# An antibody Fv against an ArsR family transcriptional regulator

The target is an ArsR family transcriptional regulator from Bacillus: MLNDNVIKFKALADETRLKILYEISQNNRLCVSDLQEIFKMPQSKMSYHLKLLLSSKIITKHNQAQWSFYEVNHEEIKKLVSPAVYEMLIKRAVESK

The starting Fv, with heavy (HC) and light (LC) chains each numbered sequentially: VH: QVQLQESGPGLVKPSETLSLTCTVSGFDMSGAFGHWVRQAPGKGLEWLGVIDGDGNTLYNTPFTSRLTISVDTSKNQFSLKLSSVTAADTAVYYCARELAQSQEHWGQGTLVTVSS VL: EIVLTQSPDFQSVTPKEKVTITCRASQSVSTDLHWYQQKPDQSPKLLIKHATTLLSGIPSRFSGSGSGTDFTLTINSLEAEDAATYYCQQILFMLTTFGQGTKLEIK

Folding the sequences together gives this model.
Amino acid sequence: MLNDNVIKFKALADETRLKILYEISQNNRLCVSDLQEIFKMPQSKMSYHLKLLLSSKIITKHNQAQWSFYEVNHEEIKKLVSPAVYEMLIKRAVESK
Amino acid sequence: QVQLQESGPGLVKPSETLSLTCTVSGFDMSGAFGHWVRQAPGKGLEWLGVIDGDGNTLYNTPFTSRLTISVDTSKNQFSLKLSSVTAADTAVYYCARELAQSQEHWGQGTLVTVSS
Amino acid sequence: EIVLTQSPDFQSVTPKEKVTITCRASQSVSTDLHWYQQKPDQSPKLLIKHATTLLSGIPSRFSGSGSGTDFTLTINSLEAEDAATYYCQQILFMLTTFGQGTKLEIK
């Protein structure tokens, strides 16, 4: 309950993870290789961020053939934040500086 | 920026193997998907298959027994081999890069004619 | 396999008119459908991704709509340069498929 929400807020409390979440929300099917290229990030660093988003259930994973793809878990985010914050996270880019 | 270019023989004899190479620049194959698509003269686009930087492939069902796609990340290339060709395999062959479900970047295409 | 059926196969059109092209999927592909334009002797060019999202640099006279099994590409005021063949592509699965194409010619 409270511990679960702490895990979710910790997963969202990172600028890079917010950008990753936004990219996943804008593309119906992203794999780790897509995200590595978009962010110019090594696999080990990308996997670290994805693991935090997955374990918090902010995103989910599904498989096609030998590839794993990520999706936003919209219901979990909606339970956690206001509609205005949800729109900012999912429907609009998190501004990079 | 991102560029793809197909290369290989333009003429292949029936029953032999069609072999093409896509040379890429402006991105690293380790972070992308490479696709092969062909188009017979006057016909539509036909997807053949895809490969990633680790060499994982998926082939269109009619081609699973004849098609091999491979990648050489050290040369930033991926390649196509289609065995036992017939005149029906005469087509323009395109390579394309996929990023985030989108095939925005295509090679110029190369015509391969299967003829005696 | 997901079969995409475009309609019409061919259309002769007058400049300035509105043109619609349809793509019907044999099963739902959600919004995971792309549209391409291909001019003679050129590679395909991505116009619209995810049914409705216009790529940067594509004229605003192009638009896409639909979800599930029924999709439409619209050219709101046809220009002569829009004479081309148009393809839909489903991208829900890695085993992707193209529609058979719709050729537009200028009268």

Every structure here, and every gain, loss or neutral effect, is a computational estimate rather than a measurement.

## The heavy chain near target Ser33 and Asp34

The first mutant combines HC Phe33Leu and HC Ala100Val. HC Phe33 rests against target Cys31 and Trp67, and HC Ala100 makes a backbone hydrogen bond to target Asp34. The mutant is predicted to be about as able to bind as the start, which remains the baseline.

The valine keeps the bond and adds packing against target Asn27, Leu30, Asp34 and Ile38. The leucine, however, only grazes target Arg29 and Trp67, and HC Arg97 loses its salt bridge to target Glu37. Gains and losses may cancel.

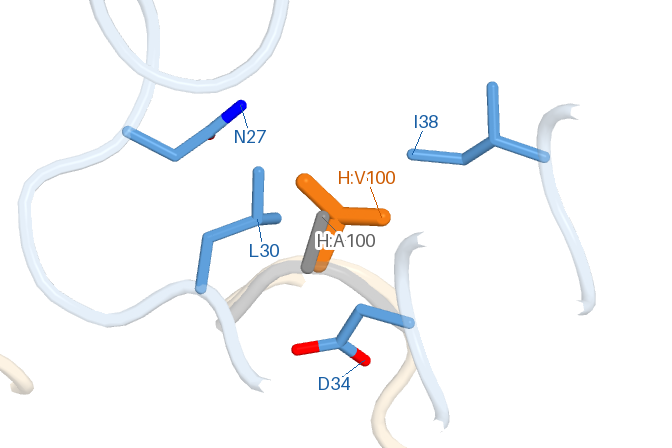
HC Ala100Val, with the old side chain gray, the new one orange, and target Asn27, Leu30, Asp34 and Ile38 blue. In every panel, a dashed line is a polar contact in that particular model; the text goes by what most predictions agree on, which may be fewer bonds.

Next come HC Gly31Leu and LC Ile91Thr. The glycine skims target Ser33, Asp34 and Glu37, while the isoleucine makes a backbone hydrogen bond to target Arg29. Following these mutations, the target is expected to be bound better, and this mutant becomes the baseline.

HC Leu31 lies against target Ser33 and Gln36, and LC Thr91 preserves the backbone bond. Covering helix surface that glycine cannot reach is a plausible benefit, although neither mutation is tested alone.

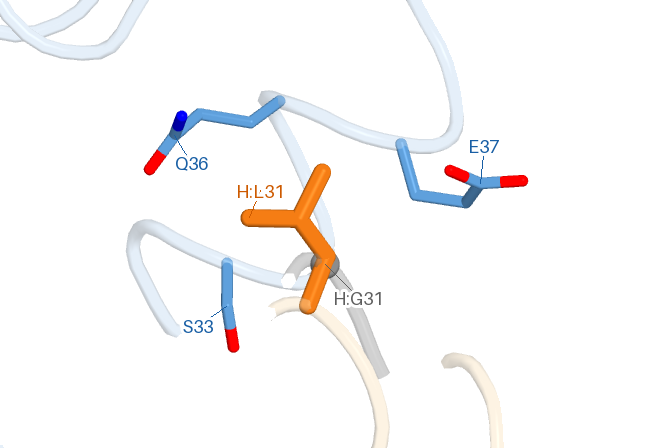
HC Gly31Leu beside target Ser33, Gln36 and Glu37.

## LC position 91 and the periphery

HC Gly34Leu is paired with LC Thr91Gln. The glycine has no lasting target contact, and the threonine holds the backbone bond to target Arg29. With this pair, the modelled association seems to improve, and both mutations enter the baseline.

HC Leu34 stays off the target, and LC Gln91 merely brushes target Arg29. Elsewhere, HC Leu31 gains a backbone hydrogen bond to target Ser33, while HC Gln101 and LC Leu92 lose hydrogen bonds. These contacts do not clearly explain the gain, which may involve loop positioning.

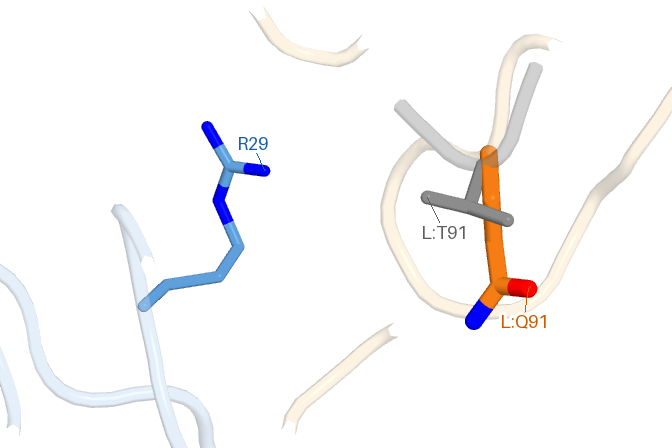
LC Thr91Gln beside target Arg29.

The next mutant carries HC Asp54Ser, HC Ser102Ile and LC Gln91Thr. Neither HC residue steadily touches the target, and the glutamine has only its glancing contact with target Arg29. The mutations render the binder stickier in the prediction, and all three are carried forward.

The new residues engage the target no more than the old. However, HC Gln101 now hydrogen-bonds to both backbone and side chain of target Arg29, and LC Leu92 regains its backbone bond to target Gln64, suggesting an indirect benefit. Notice that opposite swaps at LC position 91 both accompany gains, so neither can be credited.

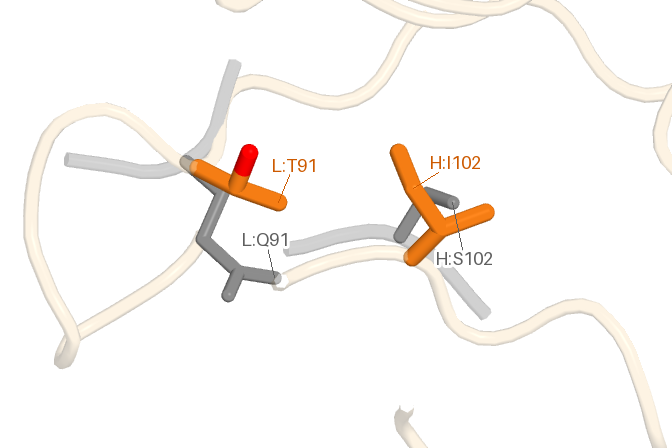
LC Gln91Thr and HC Ser102Ile, with no target residue near enough to draw.

## Around target Trp67 and Phe69

Consider HC Leu58Ile, LC Asp32Tyr and LC Met94Leu. HC Leu58 contacts target Trp67. LC Asp32 hydrogen-bonds to target Asn28 and forms a salt bridge with Arg29. LC Met94 covers target Gln64, Trp67 and Phe69, with a backbone bond to Gln64. This mutant is predicted to be less able to bind, so the baseline stays.

Both aliphatic replacements keep their contacts. The tyrosine leans on target Asn28 and Arg29 without the polar bonds, and HC Thr57 loses its backbone bond to target Gln66. Giving up a charge pair may be part of the cost.

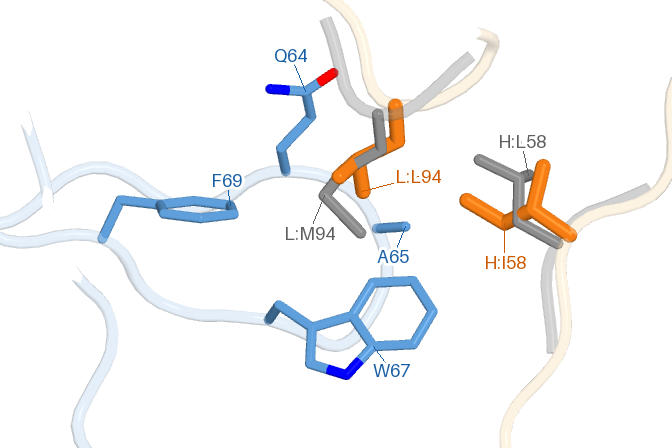
LC Met94Leu and HC Leu58Ile with target Gln64, Ala65, Trp67 and Phe69.

LC Phe93Gly and LC Met94Ile replace a ring that scarcely reaches target Gln64 and the methionine spanning target Gln64, Trp67 and Phe69. The target is expected to be bound about as well as by the baseline, which is retained.

The glycine still grazes target Gln64, and the isoleucine packs against that residue alone. The methionine's wider reach thus appears dispensable here, as does the backbone bond from HC Leu31 to target Ser33, which also disappears.

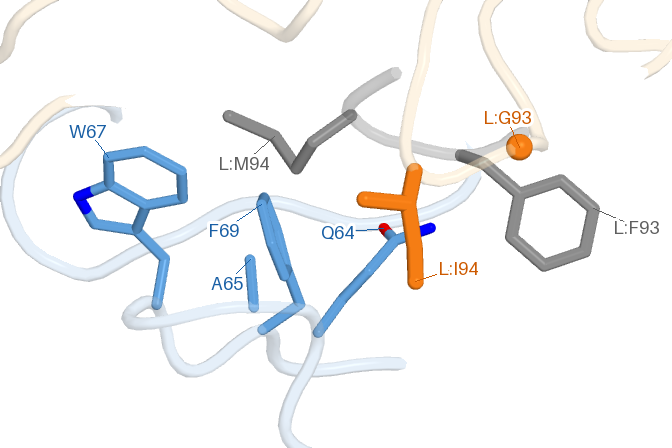
LC Met94Ile and LC Phe93Gly with target Gln64, Ala65, Trp67 and Phe69.

HC Leu58Val and HC Gln101Trp alter the leucine on target Trp67 and the glutamine bonded to target Arg29. With them, the computed association seems to deteriorate, and neither is kept.

The valine still meets target Trp67. The tryptophan packs against target Arg29 and Phe69 and bonds to the arginine's backbone, but not its side chain. Backbone bonds to target Gln64 and Gln66 also go. Extra aromatic surface apparently fails to repay these losses.

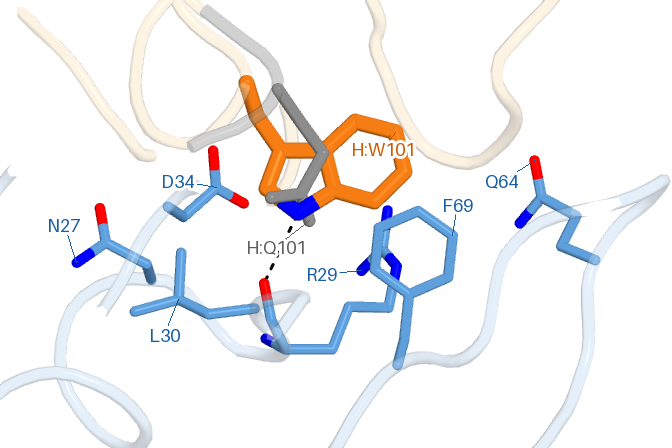
HC Gln101Trp among target Asn27, Arg29, Leu30, Asp34, Gln64 and Phe69.

## The heavy chain facing target Glu37 and Trp67

Now take HC Asp28Gly with HC Leu58Phe. The aspartate sits near the like charge of target Glu37, and the leucine lies on target Trp67. This pair is predicted to render the binder far less sticky, and it is set aside.

No reliable bound arrangement emerges, so contacts cannot explain the drop. Glycine might loosen its loop, or the larger ring might crowd target Trp67.

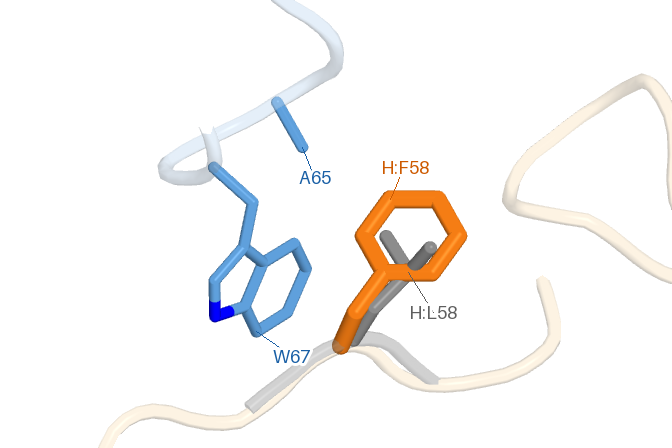
HC Leu58Phe, overlaid on the baseline's pose, with target Ala65 and Trp67.

HC Asp28Arg and HC Arg97His change two neighbors of target Glu37: the similarly charged aspartate and the salt-bridging arginine. The mutant's predicted grip is looser than before, and the baseline stands.

The new arginine hardly reaches target Glu37, and the histidine makes no stable target contact. Positive charge probably needs the placement that HC position 97 provides.

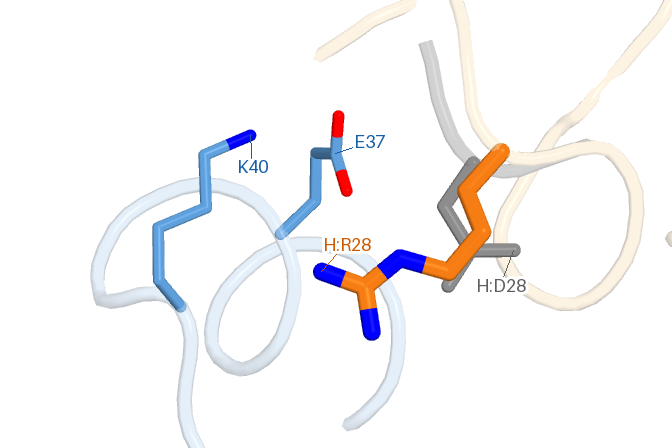
HC Asp28Arg with target Glu37 and Lys40.

Another mutant joins HC Asp28Asn, HC Thr57Ser and LC Leu92Ile. The aspartate lies near target Glu37, while the threonine and leucine make backbone bonds to target Gln66 and Gln64, respectively. The binder is computed to be about as able to bind, leaving the baseline unchanged.

The serine keeps its bond, the isoleucine only brushes target Arg29 and Gln64, and the asparagine skims target Glu37. Any relief of repulsion seems small or offset.

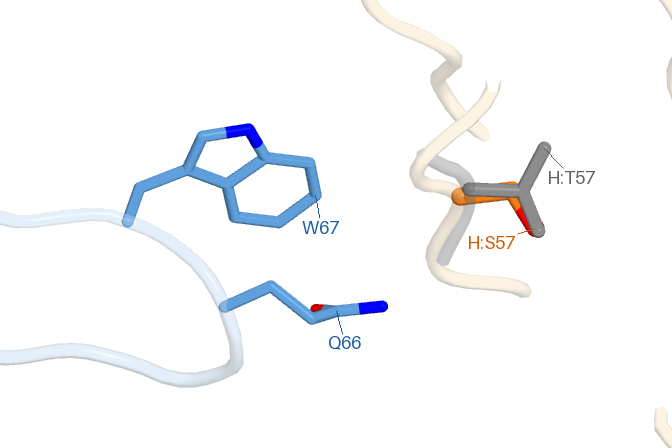
HC Thr57Ser with target Gln66 and Trp67.

HC Asp52Thr and HC Leu58Phe both replace residues packed against target Trp67, to which the aspartate also hydrogen-bonds. Following these mutations, the target is expected to be bound worse, so they are dropped.

Both replacements still touch the tryptophan, but the hydrogen bond is gone. Its indole NH may need a well-placed acceptor, though the phenylalanine could share responsibility.

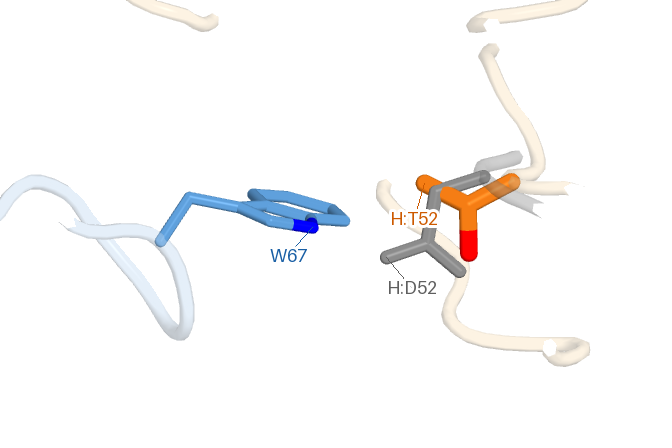
HC Asp52Thr beside target Trp67.

## Around target Arg29 and Gln64

Next are HC Ala100Asp, HC Gln101Arg and LC Asp32Ser. The alanine touches target Asn27 and has a backbone bond to target Asp34. The glutamine bonds to target Arg29, and the aspartate to target Asn28 and Arg29. With these mutations, the modelled association deteriorates sharply, and the baseline is kept.

The mutant cannot be placed on the target with confidence. Electrostatics is a possible cause: an acid is introduced near target Asp34 and a base near target Arg29, which also loses its salt-bridge partner.

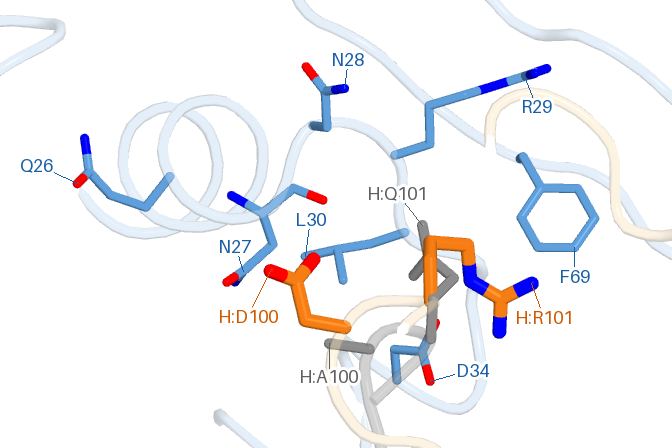
HC Gln101Arg and HC Ala100Asp with target Gln26, Asn27, Asn28, Arg29, Leu30, Asp34 and Phe69.

HC Asp28Ser and LC Leu92Ile revisit the aspartate near target Glu37 and the leucine bonded to target Gln64. They render the binder no more or less sticky in the prediction and are not adopted.

The serine grazes target Glu37, and this time the isoleucine retains the backbone bond. Again, the like charge appears to cost little.

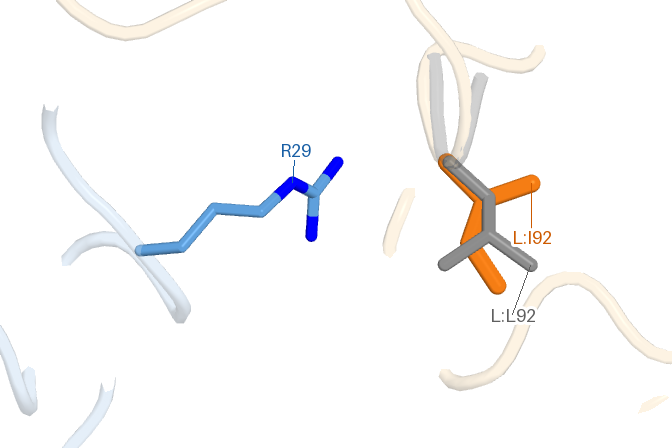
LC Leu92Ile beside target Arg29.

## Across the heavy-chain loops

HC Asp28Lys, HC Val50Leu and HC Asp52Glu come together. HC Asp28 neighbors target Glu37, HC Val50 lightly touches target Trp67, and HC Asp52 packs against and bonds to that tryptophan. The computed grip is looser than before, so the baseline remains.

The lysine finds no steady partner. Both other replacements pack against target Trp67, and the glutamate hydrogen-bonds to it and to target Ser33. Meanwhile, HC Leu99 loses contact with target Ile38. Despite the added local contacts, larger side chains may displace neighboring loops.

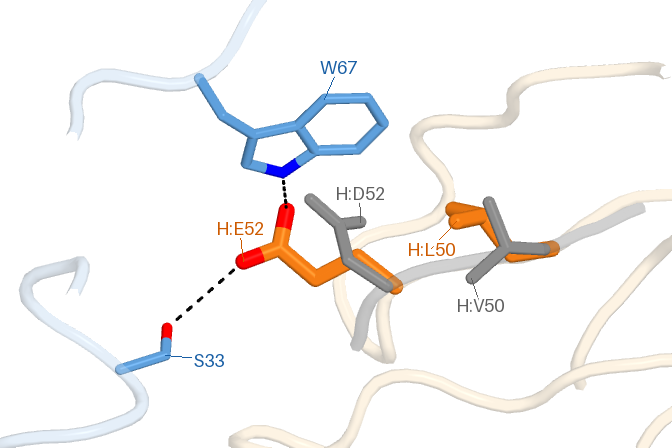
HC Asp52Glu and HC Val50Leu with target Ser33 and Trp67.

HC Leu31Met accompanies HC Gln101Ile. The leucine covers target Ser33, Gln36 and Glu37, with a backbone bond to Ser33, and the glutamine hydrogen-bonds to target Arg29. This mutant is predicted to be far less able to bind and is not kept.

The methionine retains only target Gln36. The isoleucine rests on target Arg29 and Phe69 without hydrogen bonds. Reduced helix coverage and lost polar pairing may both contribute.

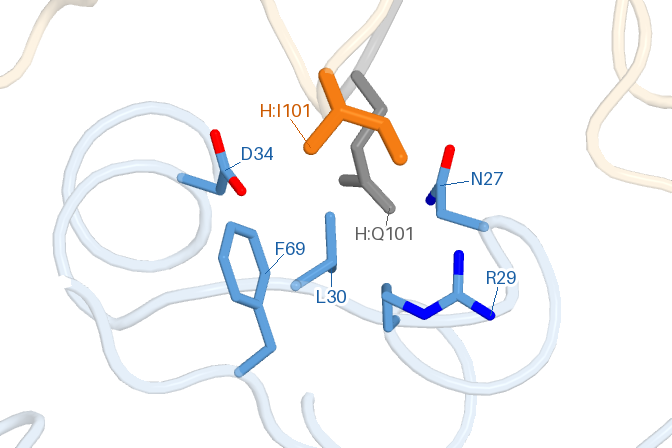
HC Gln101Ile among target Asn27, Arg29, Leu30, Asp34 and Phe69.

## The whole interface

The best design carries HC Gly31Leu, Gly34Leu, Asp54Ser and Ser102Ile with LC Ile91Thr, and is predicted to bind far better than the start.

Its sequence: VH: QVQLQESGPGLVKPSETLSLTCTVSGFDMSLAFLHWVRQAPGKGLEWLGVIDGSGNTLYNTPFTSRLTISVDTSKNQFSLKLSSVTAADTAVYYCARELAQIQEHWGQGTLVTVSS VL: EIVLTQSPDFQSVTPKEKVTITCRASQSVSTDLHWYQQKPDQSPKLLIKHATTLLSGIPSRFSGSGSGTDFTLTINSLEAEDAATYYCQQTLFMLTTFGQGTKLEIK

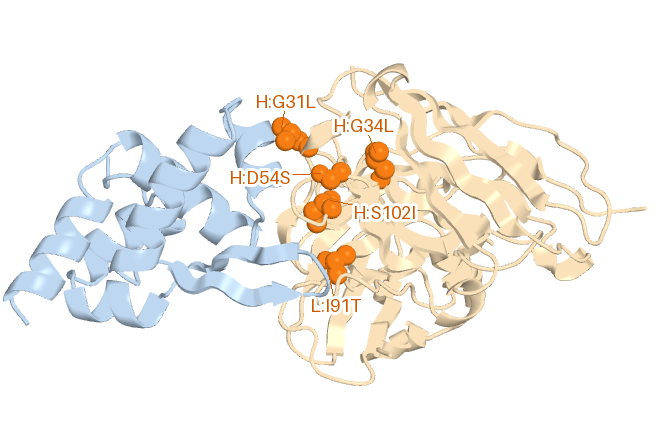
The final complex, with the target pale blue, the binder pale orange and side chains that differ from the start as orange spheres.

Because the mutations come in groups, preferences at single positions are inferences. Around target Asn28 and Arg29, the predictions favor polar partners: a hydrogen-bonding glutamine at HC 101 and an acidic aspartate at LC 32. Along the target helix bearing Ser33 and Glu37, they favor leucine at HC 31 for packing and arginine at HC 97 for a salt bridge. At target Trp67, they favor a short acceptor, aspartate, at HC 52 and leucine at HC 58.

The predictions tolerate small neutral polar residues at HC 28 and some variation at LC 92 to 94. They disfavor trading the polar partners of target Arg29 for hydrophobic bulk, enlarging or reshaping the HC side chains around target Trp67, and placing like charges beside target Arg29 and Asp34.